User: The target is Drosophila melanogaster cofilin/actin-depolymerizing factor homolog: MASGVTVSDVCKTTYEEIKKDKKHRYVIFYIRDEKQIDVETVADRNAEYDQFLEDIQKCGPGECRYGLFDFEYMHQCQGTSESSKKQKLFLMSWCPDTAKVKKKMLYSSSFDALKKSLVGVQKYIQATDLSEASREAVEEKLRATDRQ

The starting design is a 64-residue minibinder: GSPEERADEEFRRIIDEFVAEDRERHRAGEIDLSDVIRNLAKALEGEPNPALIREFLRRLRALL

The two are predicted to dock like this:
Amino acid sequence: MASGVTVSDVCKTTYEEIKKDKKHRYVIFYIRDEKQIDVETVADRNAEYDQFLEDIQKCGPGECRYGLFDFEYMHQCQGTSESSKKQKLFLMSWCPDTAKVKKKMLYSSSFDALKKSLVGVQKYIQATDLSEASREAVEEKLRATDRQ
Amino acid sequence: GSPEERADEEFRRIIDEFVAEDRERHRAGEIDLSDVIRNLAKALEGEPNPALIREFLRRLRALL
Repeated sequence: MASGVTVSDVCKTTYEEIKKDKKHRYVIFYIRDEKQIDVETVADRNAEYDQFLEDIQKCGPGECRYGLFDFEYMHQCQGTSESSKKQKLFLMSWCPDTAKVKKKMLYSSSFDALKKSLVGVQKYIQATDLSEASREAVEEKLRATDRQ
Repeated sequence: GSPEERADEEFRRIIDEFVAEDRERHRAGEIDLSDVIRNLAKALEGEPNPALIREFLRRLRALL
């Protein structure tokens, strides 16, 4: 086992369906056989953030995953009553503290390969617990990228 | 050896594999090694053998 994990073509295709076609709200990725990042779960545009948190955890308390999510929020321009809808793609590495050390190393080392394969992601988030993966924590990080 | 010694030996073998692979990918320009080190440091923060973790990260940093 090594940090030379590859990214499957289906990950890239699914990402384009989210980025360009807006067909899905999110996708969960995993590393198959310690060798290849692949698609686990795809959710439609009606999916809520809580469903994403359930899906990224559903394989067990000691398992790592990646998640790509098309996040929407309202942004109010400073000094005005005007608001606009913002839409940001973020990519999350979910490596909970309870995961085995080899899995933490594999997912943490392979995150860069996934980043490079998914061109146009606006924010990368590394979460080791639910407070860091929470809707509120993610929204705060995405808002920090907004222009006033 | 003891169970602790066997576990440390296995972990060291895993570390050796990761360092060798990351060195090759760094030399080929295929990874952002600084980012990989940052991700690993965060993910491994709570592990029970911090001396082995610090040595692992030191070996990766030496490749920069």

How does it sit?

Model: All structures and outcomes here come from computation, not experiment. Binder residues F11, I14 and F18 (helix 1), L40 and L44 (helix 2) and F56 (helix 3) surround M105 on a target helix. Around them, binder D35, K42 and E47 form salt bridges with target K115, E132 and K104, respectively.

User: The first trial changes binder E21, against target A2, S3 and G4; V36, against S109; and loop residue E47, against V101 and K104. Does E21->I, V36->I, E47->D enhance binding?

Model: No, it reduces predicted binding. I21 shifts to target M1 and A2, and I36 adds D112, but D47 loses the salt bridge and only grazes V101. Aspartate may be too short, though its effect is not isolated.

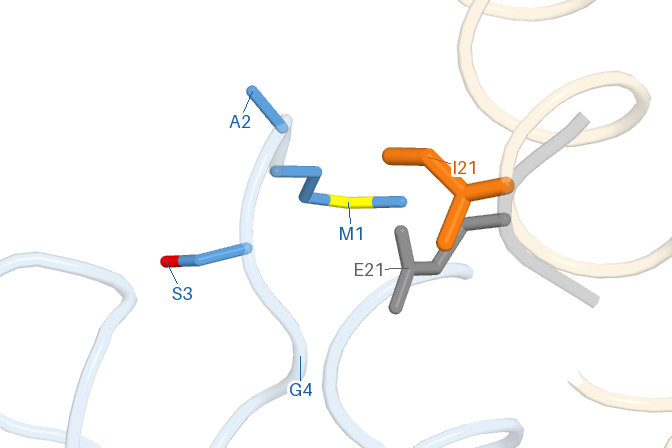
Binder E21->I by target M1 to G4, with the old side chain gray, the new orange and target residues blue. The close-ups each come from a single predicted structure, whose polar contacts are dashed; the text follows the consensus of the predictions, so the two can differ.

User: Back on the starting design, binder D35 in helix 2 pairs with K115 near D112, and E47 with K104. Would D35->E, E47->I bind better or worse?

Model: Far worse, by prediction. The binder has no reliable placement, so contacts cannot explain the result.

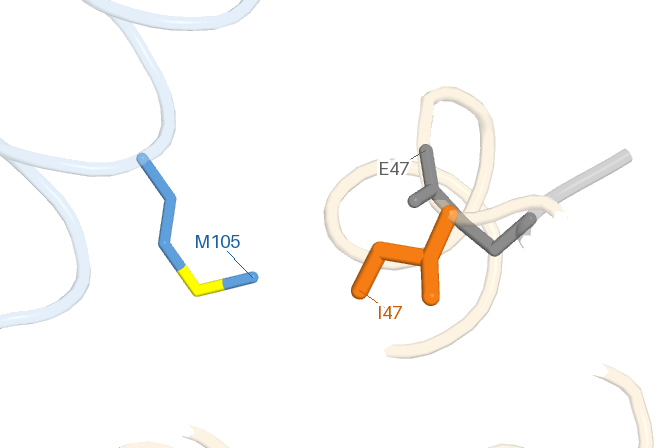
Binder E47->I near target M105, with the old binder overlaid on the new pose.

User: In helix 1, binder I14 touches target K102 and M105, and E21 the target's N-terminus. Judge I14->V, E21->I: does binding drop?

Model: No, predicted binding climbs, and this becomes the parent sequence for what follows. V14 keeps only M105, and I21 brushes S3 and G4. Binder F18 gains K102, I31 gains D112, and D22 hydrogen-bonds to S109. The helix may settle better, but neither change alone earns the credit.

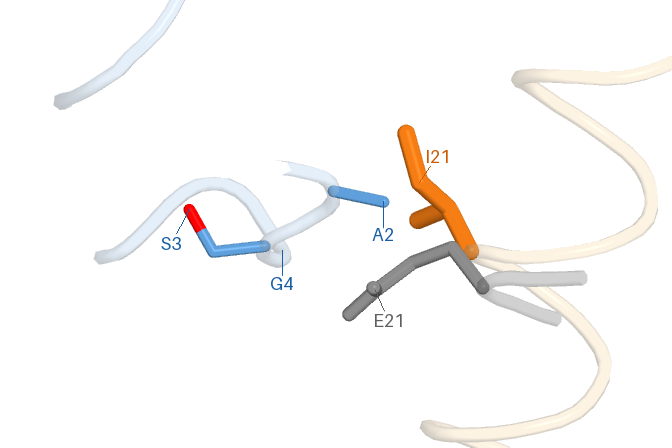
Binder E21->I beside target A2, S3 and G4.

User: Binder R25, in helix 1, rests on target G4 and hydrogen-bonds to the V5 backbone. Would R25->H compromise the hold?

Model: Yes, the predicted loss is large. H25 bonds to target S3 instead, and the contacts just gained by F18, D22 and I31 disappear. Arginine's reach probably helps seat the helix.

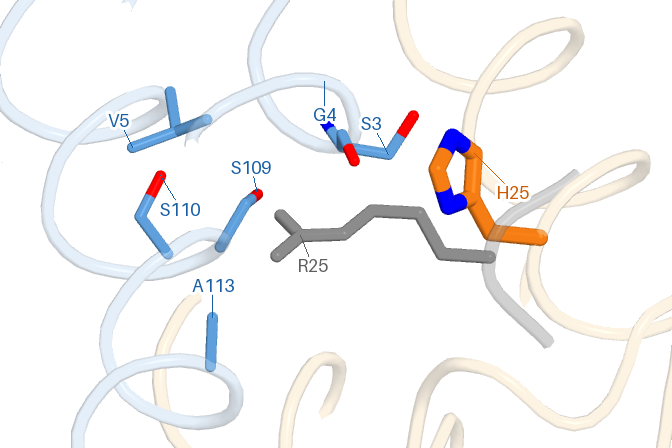
Binder R25->H with target S3, G4, V5 and S109.

User: Binder I21 skims S3 and G4, and the backbone of loop residue G29 bonds to target K116. Does I21->Q, G29->H enhance binding?

Model: No, it sharply reduces predicted binding. Q21 has no lasting contact, H29 meets target M1, A2 and G4, and binder F18 loses K102 and L106. Replacing the flexible glycine may shift the binder, though Q21 could contribute.

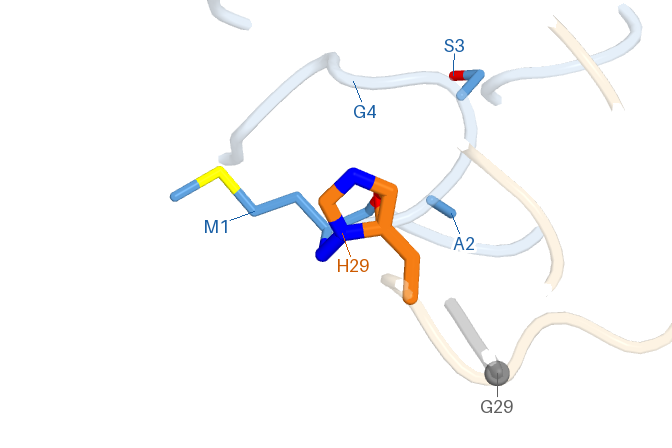
Binder G29->H by target M1 to G4, with the old binder overlaid on the new pose.

User: Binder L40, in helix 2, lies against target M105 and S108. Would L40->H bind better or worse than the parent sequence?

Model: Better, by prediction, and it is carried forward. H40 keeps both contacts, adds S109 and hydrogen-bonds to S108, while binder N39 gains F111. Histidine plausibly suits this boundary between methionine and serines because its ring can both pack and hydrogen-bond.

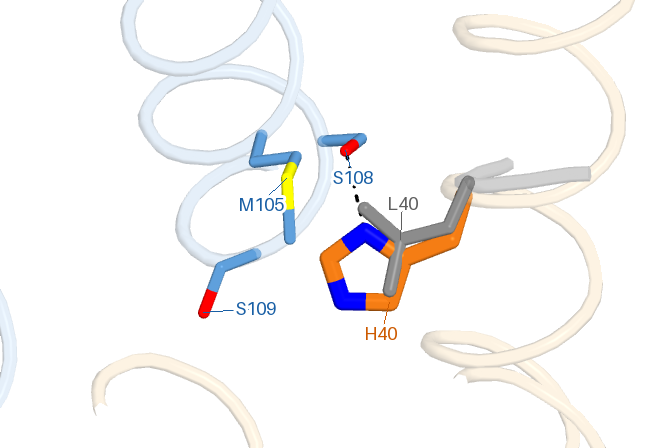
Binder L40->H with target M105, S108 and S109.

User: In helix 1, binder F18 covers target M105, L106 and S109, while E24 has no stable partner. Judge F18->M, E24->F: does binding drop?

Model: Yes, predicted binding drops. F24 reaches target M1, A2 and S3, but M18 retains only M105, which binder V14 loses. The added contacts apparently cannot replace a broad ring on the target helix.

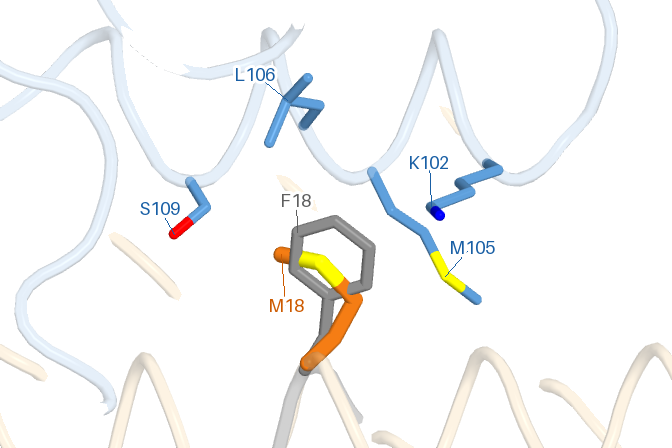
Binder F18->M with target K102, M105, L106 and S109.

User: Binder H40 bonds to target S108, while P3 in helix 1 and A41 in helix 2 make no regular contact. Would P3->D, H40->F, A41->S compromise the hold?

Model: Yes, the modelled hold weakens. D3 and S41 stay uninvolved. F40 touches the same three residues as histidine but lacks the hydrogen bond, and binder N39 loses packing against F111 and Q126. This fits a preference for a polar ring at 40 without proving it.

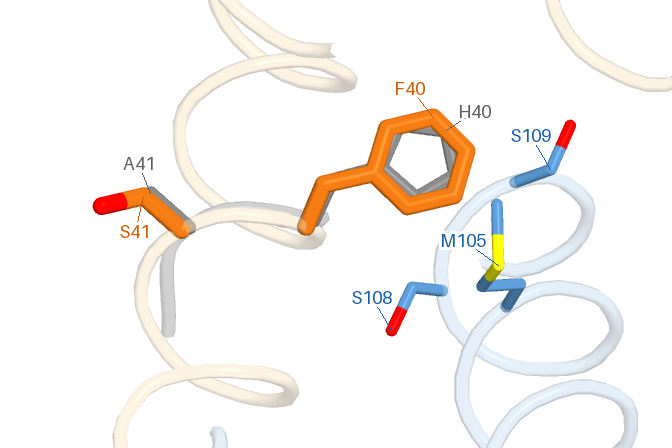
Binder H40->F and A41->S with target M105, S108 and S109.

User: Binder D22 bonds to target S109, V36 touches D112, and F56 touches M105. Does D22->S, V36->Q, F56->L enhance binding?

Model: No, predicted binding falls steeply, and no trustworthy pose emerges. A contact on each binder helix changes at once, so the cause is unresolved.

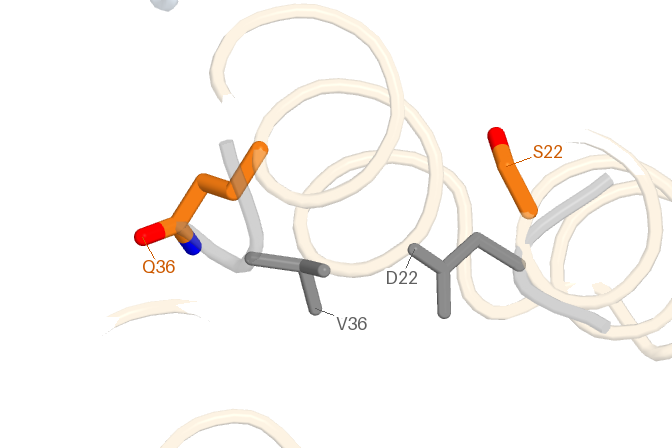
Binder V36->Q and D22->S, with the old binder overlaid on the new pose.

User: L64, at the binder's C-terminus, has no persistent target contact. Would L64->Q bind better or worse?

Model: Neither; predicted binding is about the same, and the parent sequence stays. Q64 also lies away from the target, which probably explains the tolerance.

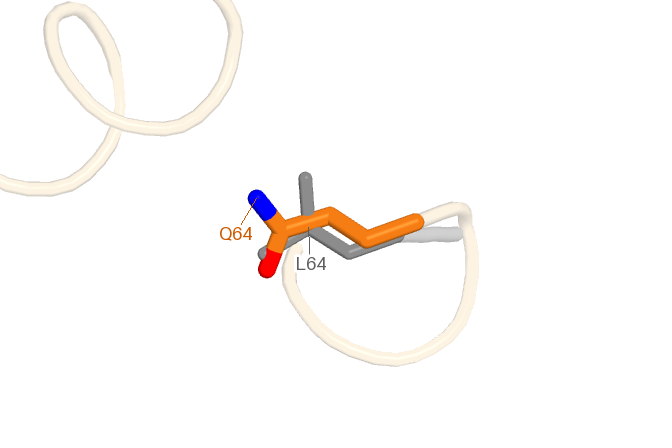
Binder L64->Q, with no target residue close enough to draw.

User: Binder A28, in helix 1, is off the interface, while E47 touches target V101 and pairs with K104. Judge A28->K, E47->I: does binding drop?

Model: Yes, predicted binding drops slightly. K28 finds no partner, and I47 rests against V101 and K104 without the salt bridge. Binder D35 also loses its bridge to K115, and binder R38 approaches that like charge. Isoleucine's packing may partly offset the poorer electrostatics.

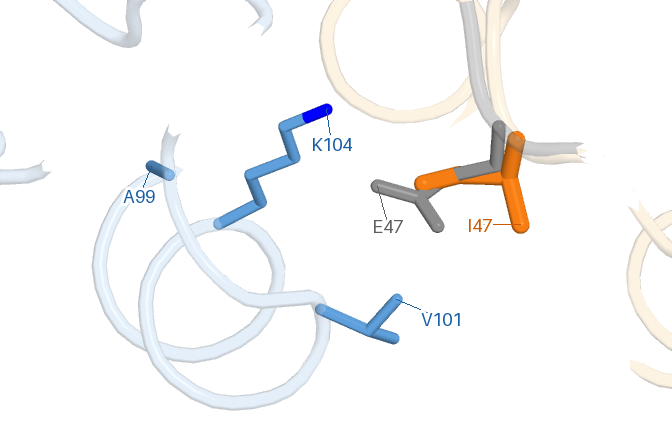
Binder E47->I with target A99, V101 and K104.

User: Binder I15, in helix 1, grazes target M105; D35 pairs with K115 but lies near D112; L64 is free. Would I15->A, D35->A, L64->Q compromise the hold?

Model: Unlikely; the hold is predicted to tighten, and all three enter the parent sequence. A15 still grazes M105, A35 lightly touches D112 and K115, and binder V14 gains V101. Relieving repulsion from D112 may outweigh the lost salt bridge. Q64 is neutral alone, but A15 could share the credit.

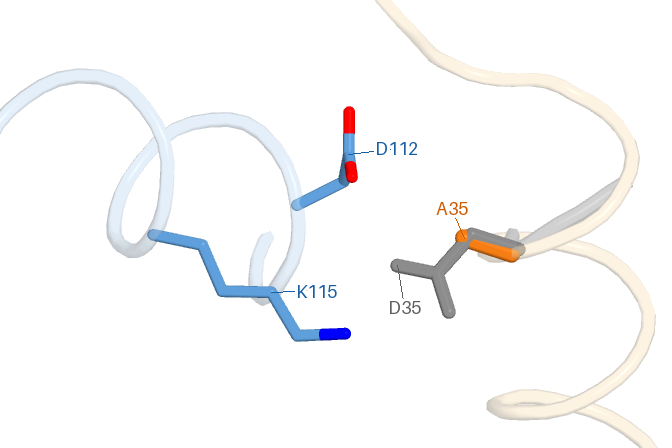
Binder D35->A with target D112 and K115.

User: Binder A15 brushes target M105, R25 holds G4 and V5, and L44 lies on K104 and M105. Does A15->Y, R25->S, L44->W enhance binding?

Model: No, it greatly reduces predicted binding, and the pose is too uncertain to read. Two large rings may crowd M105, and serine lacks arginine's reach, but both explanations are conjecture.

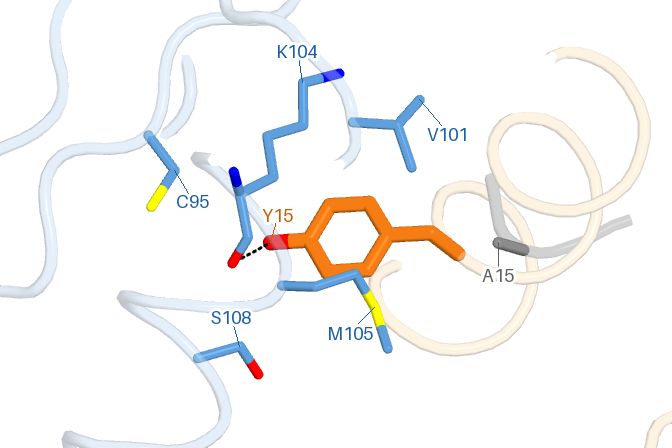
Binder A15->Y near target V101, K104, M105 and S108, with the old binder overlaid on the new pose.

User: Binder loop residue D32 bonds through its backbone to target D112, and E45 in helix 2 sits near the like-charged E132. Would D32->H, E45->H bind better or worse?

Model: Far worse, by prediction, with no dependable pose to show why. Aspartate may stabilize the start of helix 2, but the changes are not separated.

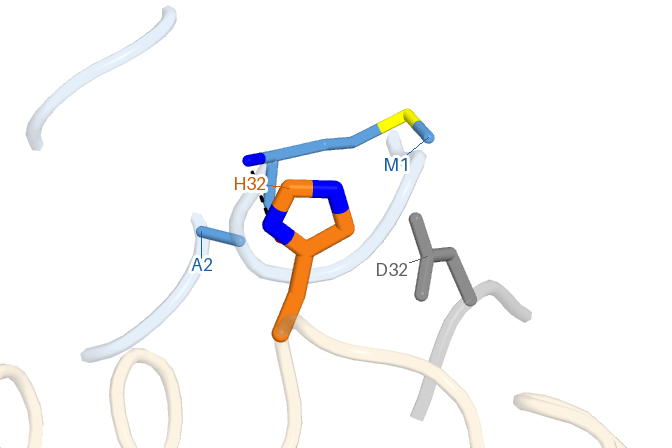
Binder D32->H near target M1 and A2, with the old binder overlaid on the new pose.

User: Which design ranks best overall?

Model: The one carrying I14->V, I15->A, E21->I, D35->A, L40->H and L64->Q. It is predicted to bind far better than the start, with a confidently modelled interface.

Its sequence is: GSPEERADEEFRRVADEFVAIDRERHRAGEIDLSAVIRNHAKALEGEPNPALIREFLRRLRALQ

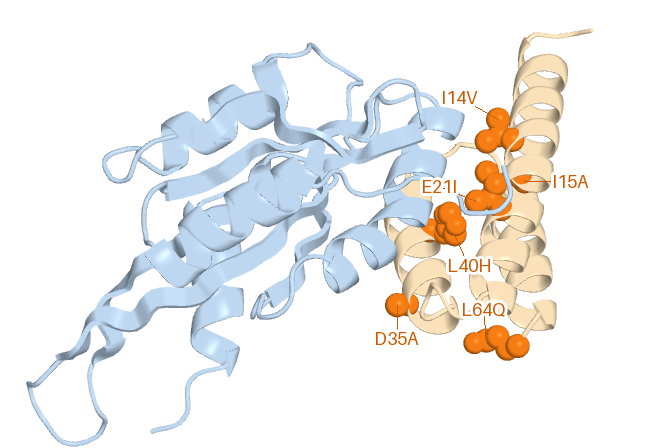
The final complex, with the target pale blue, the binder pale orange and side chains that differ from the start as orange spheres.

User: What does this target want from a binder?

Model: The predictions favor a hydrophobic cradle for target M105, built from binder F11, V14, F18, L44 and F56. Beside it, they favor a side chain at 40 that both packs and hydrogen-bonds to target S108, and a long arginine at 25 reaching the target's N-terminal backbone. Single changes support those two preferences.

At the rim, the best design pairs binder E17, K42 and E47 with target K102, E132 and K104, and hydrogen-bonds D22 to S109 and the N39 backbone to Q126. A small, neutral residue at 35 appears to suit target D112.

Less certainly, since these changes come in groups, the predictions disfavor losing the ring at binder 18 or the glutamate at 47, adding bulk at 15 and 44, and placing histidine at loop positions 29 and 32.